# Mutations in a minibinder for a Chloroflexota cyclic nucleotide-binding domain protein

The target is a cyclic nucleotide-binding domain-containing protein from Chloroflexota.

Target sequence: MDHTEVLGSVELFEGITPAELQAISLISKEVTFKNGDVITQQGETGDELYIVLDGFVEVLHSGTAPEQSPRTIVHLGKGQIFGEMALVDHGPRSATVRAASDPTKVLTIHCADFEQECEENHHLGYVVMRNIAADLSFKLRHRHFADR

Starting minibinder: HMSEEYMLAYFAVLKVLILAARRLGIDEKKLDEAEKILEEALEKKDPKGFREAQERLIELNKQIKDPQKFEESLADAIEELFEEKPEFRERYGQ

The predicted pose of the binder on its target:
């Protein structure tokens, strides 16, 4: 299935060409979840990134608060990405992400496959890295707003 | 062939992650080595140096026990980058 329309709406891919979107679509795989399914687990490492195709996921945080249920931080809908920091640091997931709708459909992309595309096409690599840098700067601004 | 713009973006991302990891107090000697490799890669415009720094960071990140605390340190790390290298604030700040 051709997913270039949804991929073209992803902020991480802002500024890439239609040919580059097609290349990303070719290395992607559609996966369907049921409401409540855990997609990524806080504290575990992963080698895939995800883009929401249909429905919603919720991002959950298990903080150091009294032993209680994880708290929902945010919902992500169609065209939103999660798990993308694995492209850079392969570190443990900072939050749990789970399906919040029936169905929830996502695209999954192996980070190694994505990194290979970026090595073969430096424009793609540049645009993605620039957009990650911009997102890190956005997190600084978001933190300031959240304190209010 | 990696462009200068690509090298600057790559530097910014890796530098922030190194600074954030340093705030967690993990393996400071190895973080210093990774940071030195990254700074030299930018100075010499050497694409292989960026990949080497990244590989060292990936290995160090296996030591992160509290990934939420790591994520929370990113804002301070970004501010530290902008204070150390004001040109990055102009490019990515705002």
């Amino acid at each position: 299935m051709d997913h270039t329309e949804v991929l073209g709406s992803v902020e991480l891919f802002e500024g890439i060409t239609p040919a580059e979107l097609q290349a990303i679509s070719l290395i992607s795989k559609e996966v369907t979840f049921k409401n409540g399914d855990v997609i990524t687990q806080q504290g575990e490492t992963g080698d895939e990134l995800y883009i929401v195709l249909d429905g919603f996921v919720e991002v959950l945080h298990s903080g150091t608060a009294p032993e209680q249920s994880p708290r929902t931080i945010v919902h992500l809908g169609k065209g939103q990405i999660f798990g993308e920091m694995a492209l850079v640091d392969h570190g443990p997931r900072s939050a749990t992400v789970r399906a919040a709708s029936d169905p929830t459909k996502v695209l999954t992309i192996h980070c190694a496959d994505f990194e290979q595309e970026c090595e073969e096409n430096h424009h793609l690599g540049y645009v993605v890295m620039r957009n990650i840098a911009a997102d890190l700067s956005f997190k600084l601004r978001h933190r300031h707003f959240a304190d209010r | 062939h990696m462009s200068e713009e690509y090298m600057l973006a790559y530097f910014a991302v890796l530098k922030v992650l190194i600074l954030a990891a340093r705030r967690l107090g993990i393996d400071e000697k190895k973080l210093d080595e990774a940071e030195k490799i990254l700074e030299e890669a930018l100075e010499k415009k050497d694409p292989k140096g960026f990949r080497e720094a990244q590989e060292r960071l990936i290995e160090l990140n296996k030591q992160i026990k509290d990934p939420q605390k790591f994520e929370e340190s990113l804002a301070d790390a970004i501010e530290e980058l902008f204070e150390e290298k004001p040109e990055f604030r102009e490019r990515y700040g705002q």

All structures and outcomes described here come from computer prediction, not from measurement.

## L74→R

The mutation L74→R, in the binder's helix 4, is predicted to improve binding, and the variant becomes the working design. Leucine only grazes the target's L136, whereas arginine lies against both M85 and L136. Its long aliphatic stem probably reaches nonpolar surface that leucine cannot, enough to outweigh placing a positive charge near the target's K139.

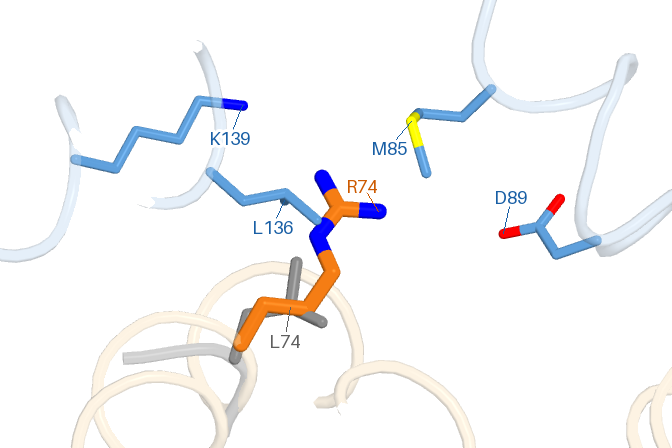
L74→R beside target residues M85, D89, L136 and K139, with the old side chain in gray, the new one in orange and the target's residues in blue. Each close-up shows one of several predicted models, with close polar atoms joined by dashes; some don't hold up in repeat predictions, and the text doesn't count them.

## E5→K

With E5→K in helix 1, the binder is far less likely to bind, by the model, so E5 stays. The glutamate rests on the target's Y126, while the lysine variant has no reliable placement on the target. The charge reversal may be unfavorable near the target's R130, although E5 shows no salt bridge to it.

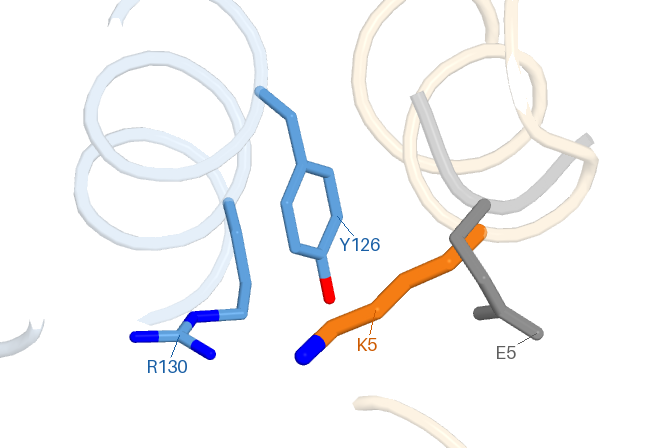
E5→K laid onto the working design's pose, with target residues Y126 and R130.

## L14→D

L14→D, also in helix 1, is predicted to be strongly deleterious and is discarded. Leucine makes only glancing contact with the target's V88, yet with aspartate the model cannot settle on a complex. So small a contact hardly explains the loss. Aspartate is a poor helix former and costly to bury, so it may disturb the binder's own fold.

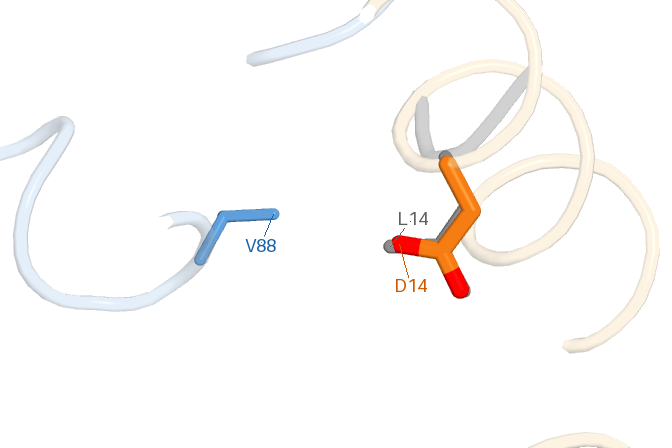
L14→D superimposed on the working design's pose, near target residue V88.

## Y92→S

The modelled interaction gets weaker with Y92→S in helix 5, and tyrosine is retained. Y92 lies against the target's A133 and forms a hydrogen bond to S137 through its backbone. Serine loses both interactions and merely brushes S137 and R141. Any residue can offer that backbone, so the ring probably helps hold this end of the binder in position.

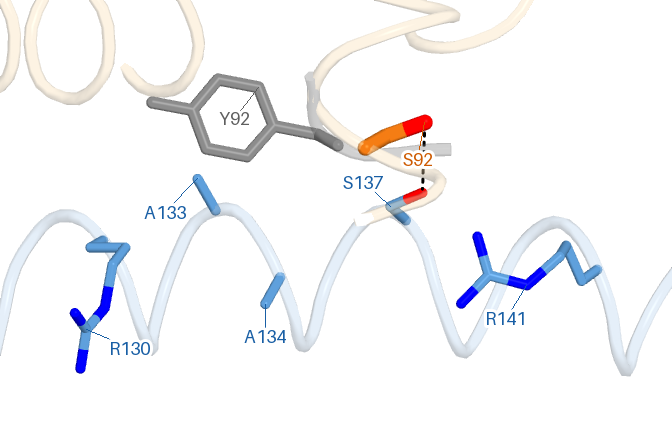
Y92→S with target residues R130, A133, A134, S137 and R141.

## E71→V

The E71→V variant, altered in helix 4, is predicted to bind much worse and is set aside. Glutamate both touches the target's S94 and hydrogen-bonds to it. Valine keeps the contact but cannot make the bond.

The change also spreads. The binder's P67 leaves the target's R93 and S94, and R74 leaves M85, while binder residues L17, L57 and N61 gain contacts with the target's D89. This suggests that the bond to S94 helps set how the binder sits.

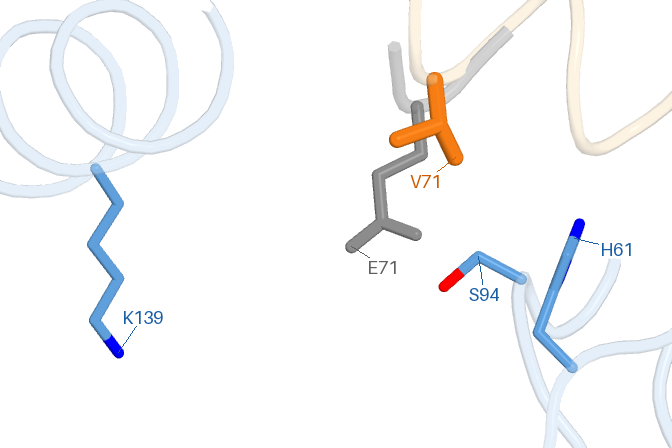
E71→V with target residues H61, S94 and K139.

## I58→V

I58→V in helix 3 is predicted to be neutral, and the working design keeps isoleucine. I58 lies against D89 and H90 of the target. Valine, one carbon smaller, touches only H90, so the contact with D89 appears to contribute little.

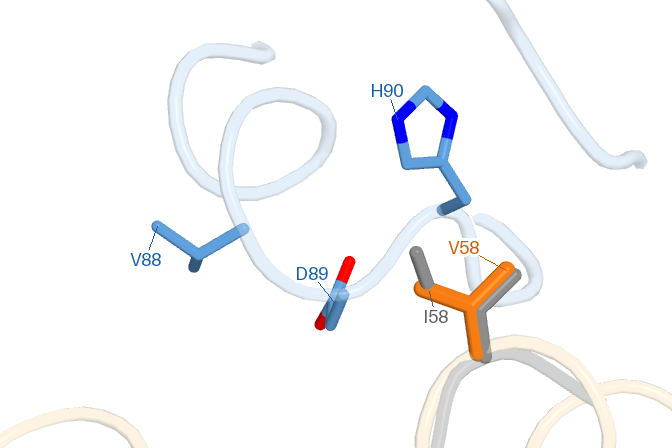
I58→V next to target residues V88, D89 and H90.

## N61→D

Binding is predicted to be far worse after N61→D in helix 3, which is not adopted. Asparagine hydrogen-bonds to the backbone of the target's D89, and the aspartate variant yields no trustworthy complex. The two side chains are nearly the same shape, which points to chemistry as the cause. Aspartate cannot donate a hydrogen bond to a backbone carbonyl, and it brings a negative charge close to an acidic residue.

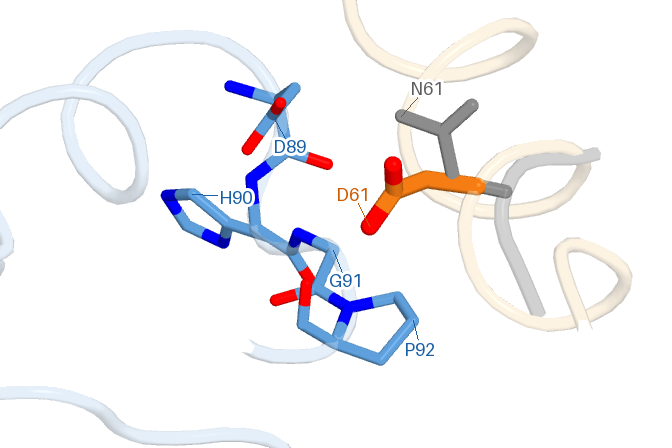
N61→D laid onto the working design's pose, with target residues D89, H90, G91 and P92.

## Q54→W

Q54→W, in the same helix, makes the binder much less likely to bind, by the model, and glutamine remains. Q54 forms a hydrogen bond with the backbone of the target's V88. With tryptophan, no binding arrangement is predicted with confidence. A bulky, rigid indole probably cannot reproduce the geometry of the slender amide, and it may crowd the target.

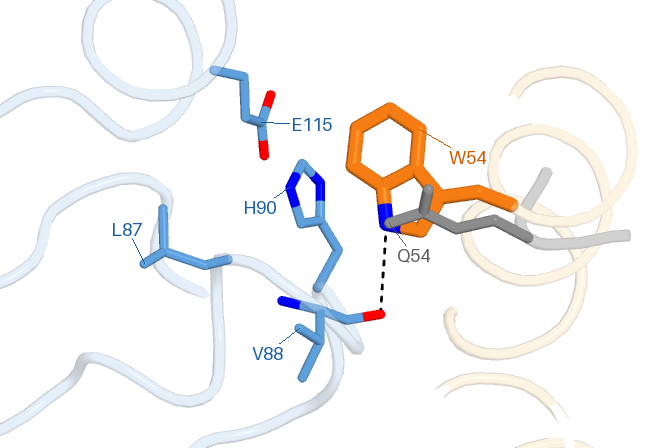
Q54→W with target residues L87, V88, H90 and E115.

## I78→M

The modelled interaction gets stronger with I78→M in helix 4, and this mutation joins R74 in the working design. Both side chains lie against the target's L136, S137 and L140, so the contacts alone do not explain the gain. Isoleucine branches at the β-carbon, right beside the backbone, and removing that branch may let the helix settle more comfortably against the target.

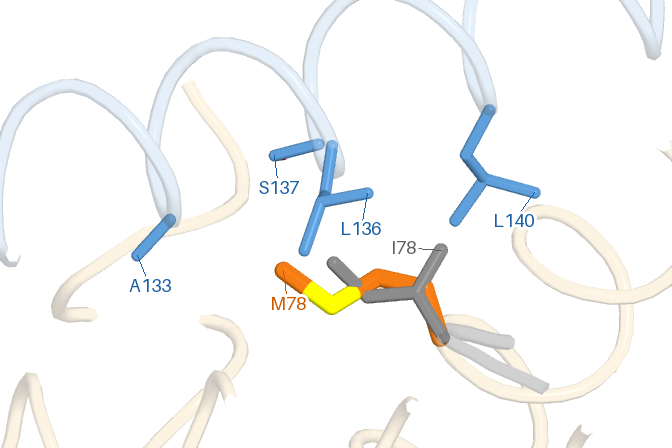
I78→M facing target residues A133, L136, S137 and L140.

## Y6→W

Y6→W in helix 1 is predicted to be highly deleterious and is dropped. Tyrosine nestles against H122, G125, Y126 and M129 of the target. Tryptophan keeps the others but loses M129. A target glycine leaves a shallow hollow that suits a flat ring, but the wider indole apparently fits this one poorly.

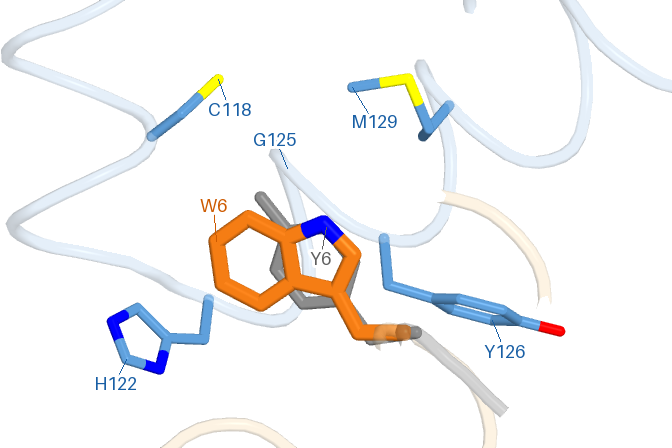
Y6→W with target residues C118, H122, G125, Y126 and M129.

## V13→E

The V13→E variant is predicted to bind far worse, so valine stays in helix 1. V13 sits in a hydrophobic patch formed by the target's V88, M129, I132 and A133. With glutamate, the model finds no dependable way to dock the binder. The likely cause is the cost of stripping water from a carboxylate and burying it among side chains that cannot pair with it.

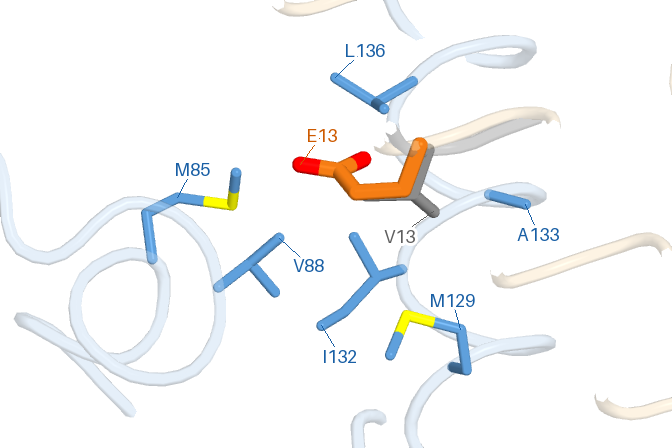
V13→E superimposed on the working design's pose, among target residues M85, V88, M129, I132, A133 and L136.

## Y6→F

Y6→F weakens the modelled interaction, though less than tryptophan does, and is not kept. Phenylalanine still touches the target's H122, G125 and Y126, but it too loses M129. An aromatic ring alone is therefore not enough. Tyrosine's hydroxyl shows no hydrogen bond to the target, so it may instead supply reach or help position the ring.

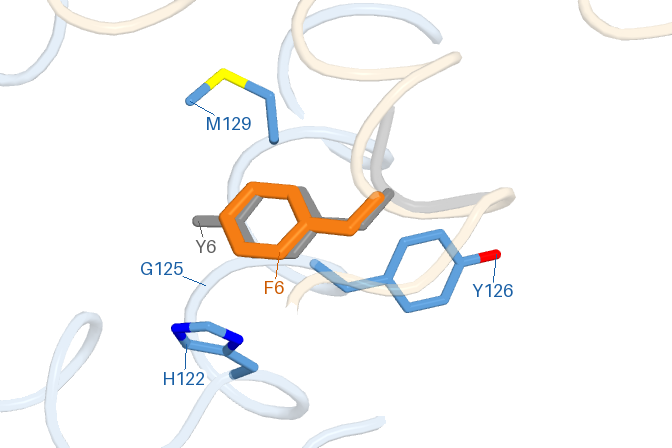
Y6→F with target residues H122, G125, Y126 and M129.

## Q68→L

Predicted binding is essentially unchanged by Q68→L in helix 4, and the working design keeps glutamine. Q68 hydrogen-bonds to the target's H61 in the starting design, but in the working design it simply leans on that residue. Leucine does the same, which suggests that the amide is dispensable here.

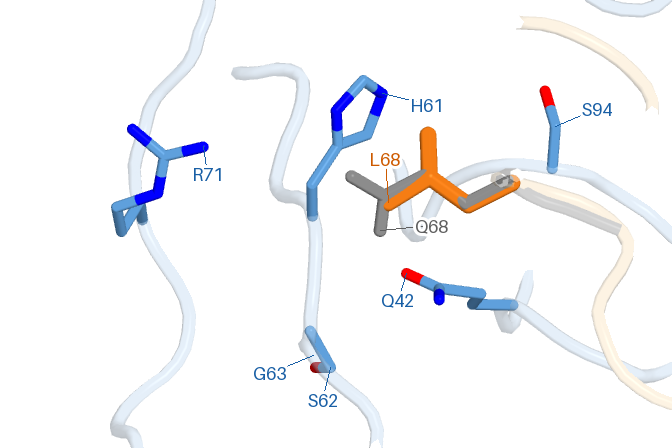
Q68→L with target residues Q42, H61, S62, G63, R71 and S94.

## I58→M

The I58→M variant is about as likely to bind as the working design, by the model, and is not carried forward. Like valine, methionine holds on to the target's H90 and gives up D89. Meanwhile, the binder's L17 trades contact with the target's M85 for D89. Position 58 seems to tolerate aliphatic side chains of differing size and shape.

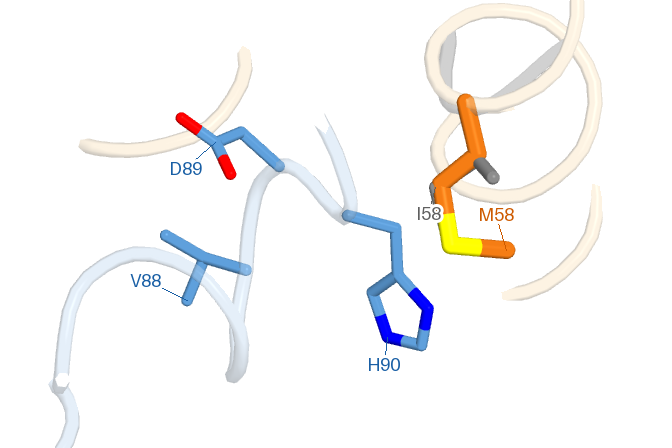
I58→M next to target residues V88, D89 and H90.

## M78→N

M78→N leaves the modelled interaction about as strong as before, and methionine stays. Asparagine touches the target's L136 and S137 but no longer reaches L140. Elsewhere, the binder's V13 gains contact with L136 and A75 loses the target's R143. R74 loses both M85 and the salt bridge it makes with the target's D89 in the working design.

The contacts do not explain why these losses cost so little. Since a polar residue does about as well as methionine, hydrophobicity is unlikely to be what sets methionine above isoleucine. The lack of a β-branch, which asparagine shares, remains a possible reason.

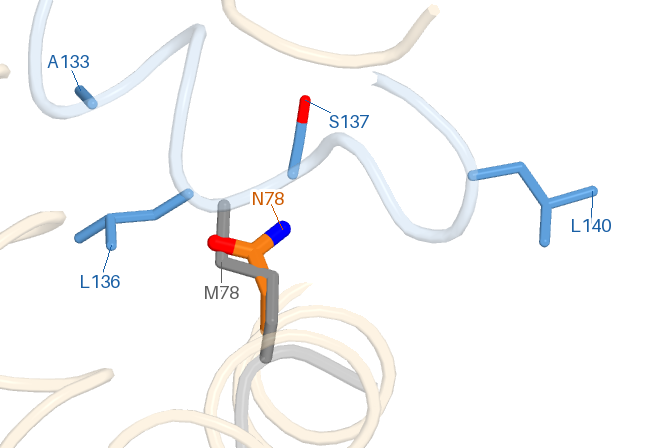
M78→N facing target residues A133, L136, S137 and L140.

## E71→Q

E71→Q is predicted to be neutral, and glutamate is retained. Glutamine preserves both the contact and the hydrogen bond with the target's S94. Set beside the valine variant, this suggests that position 71 needs a polar group that can reach S94, and that the negative charge is optional.

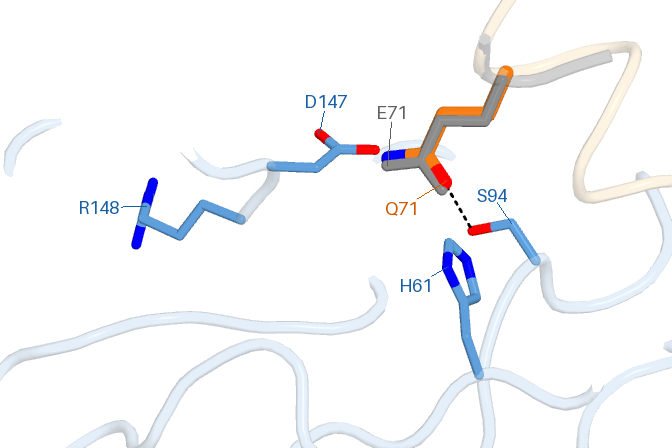
E71→Q with target residues H61, S94, D147 and R148.

## The resulting design

The best design carries L74→R and I78→M. It is predicted to bind far better than the starting minibinder, and its interface is modelled with confidence.

Final sequence: HMSEEYMLAYFAVLKVLILAARRLGIDEKKLDEAEKILEEALEKKDPKGFREAQERLIELNKQIKDPQKFEESRADAMEELFEEKPEFRERYGQ

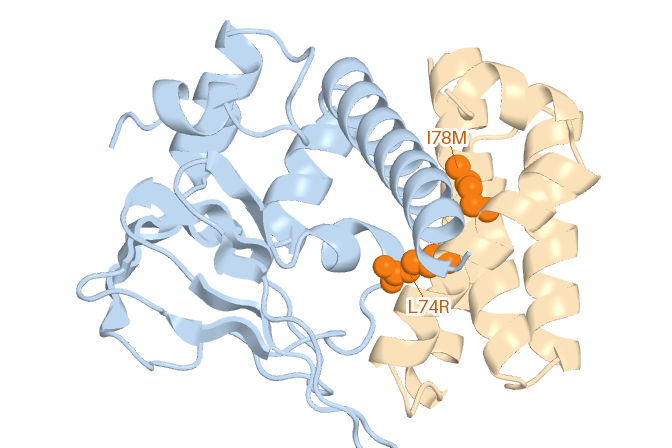
The whole final complex, with the target in pale blue, the binder in pale orange and the side chains that differ from the start as orange spheres.

## What this target wants from a binder

On helix 1, the predictions favor a small nonpolar residue such as V13 in the target's patch of V88, M129, I132 and A133. They also favor tyrosine at binder position 6, over the other aromatics tried, for the site around the target's G125 and M129.

The target's stretch from V88 to S94 calls for well-placed polar groups. Binder residues Q54 and N61 offer amides to its backbone, and either glutamate or glutamine at position 71 bonds to S94. Nearby, binder positions 58 and 68 accept the aliphatic replacements tried.

Against the target's M85 and its helix bearing A133, L136, S137 and L140, the predictions favor a long arginine at binder position 74, methionine or asparagine at 78, and tyrosine over serine at 92.

The changes to avoid, by the model, are acidic residues at binder positions 13, 14 and 61, lysine at 5, tryptophan at 6 or 54, and a side chain at 71 that cannot hydrogen-bond.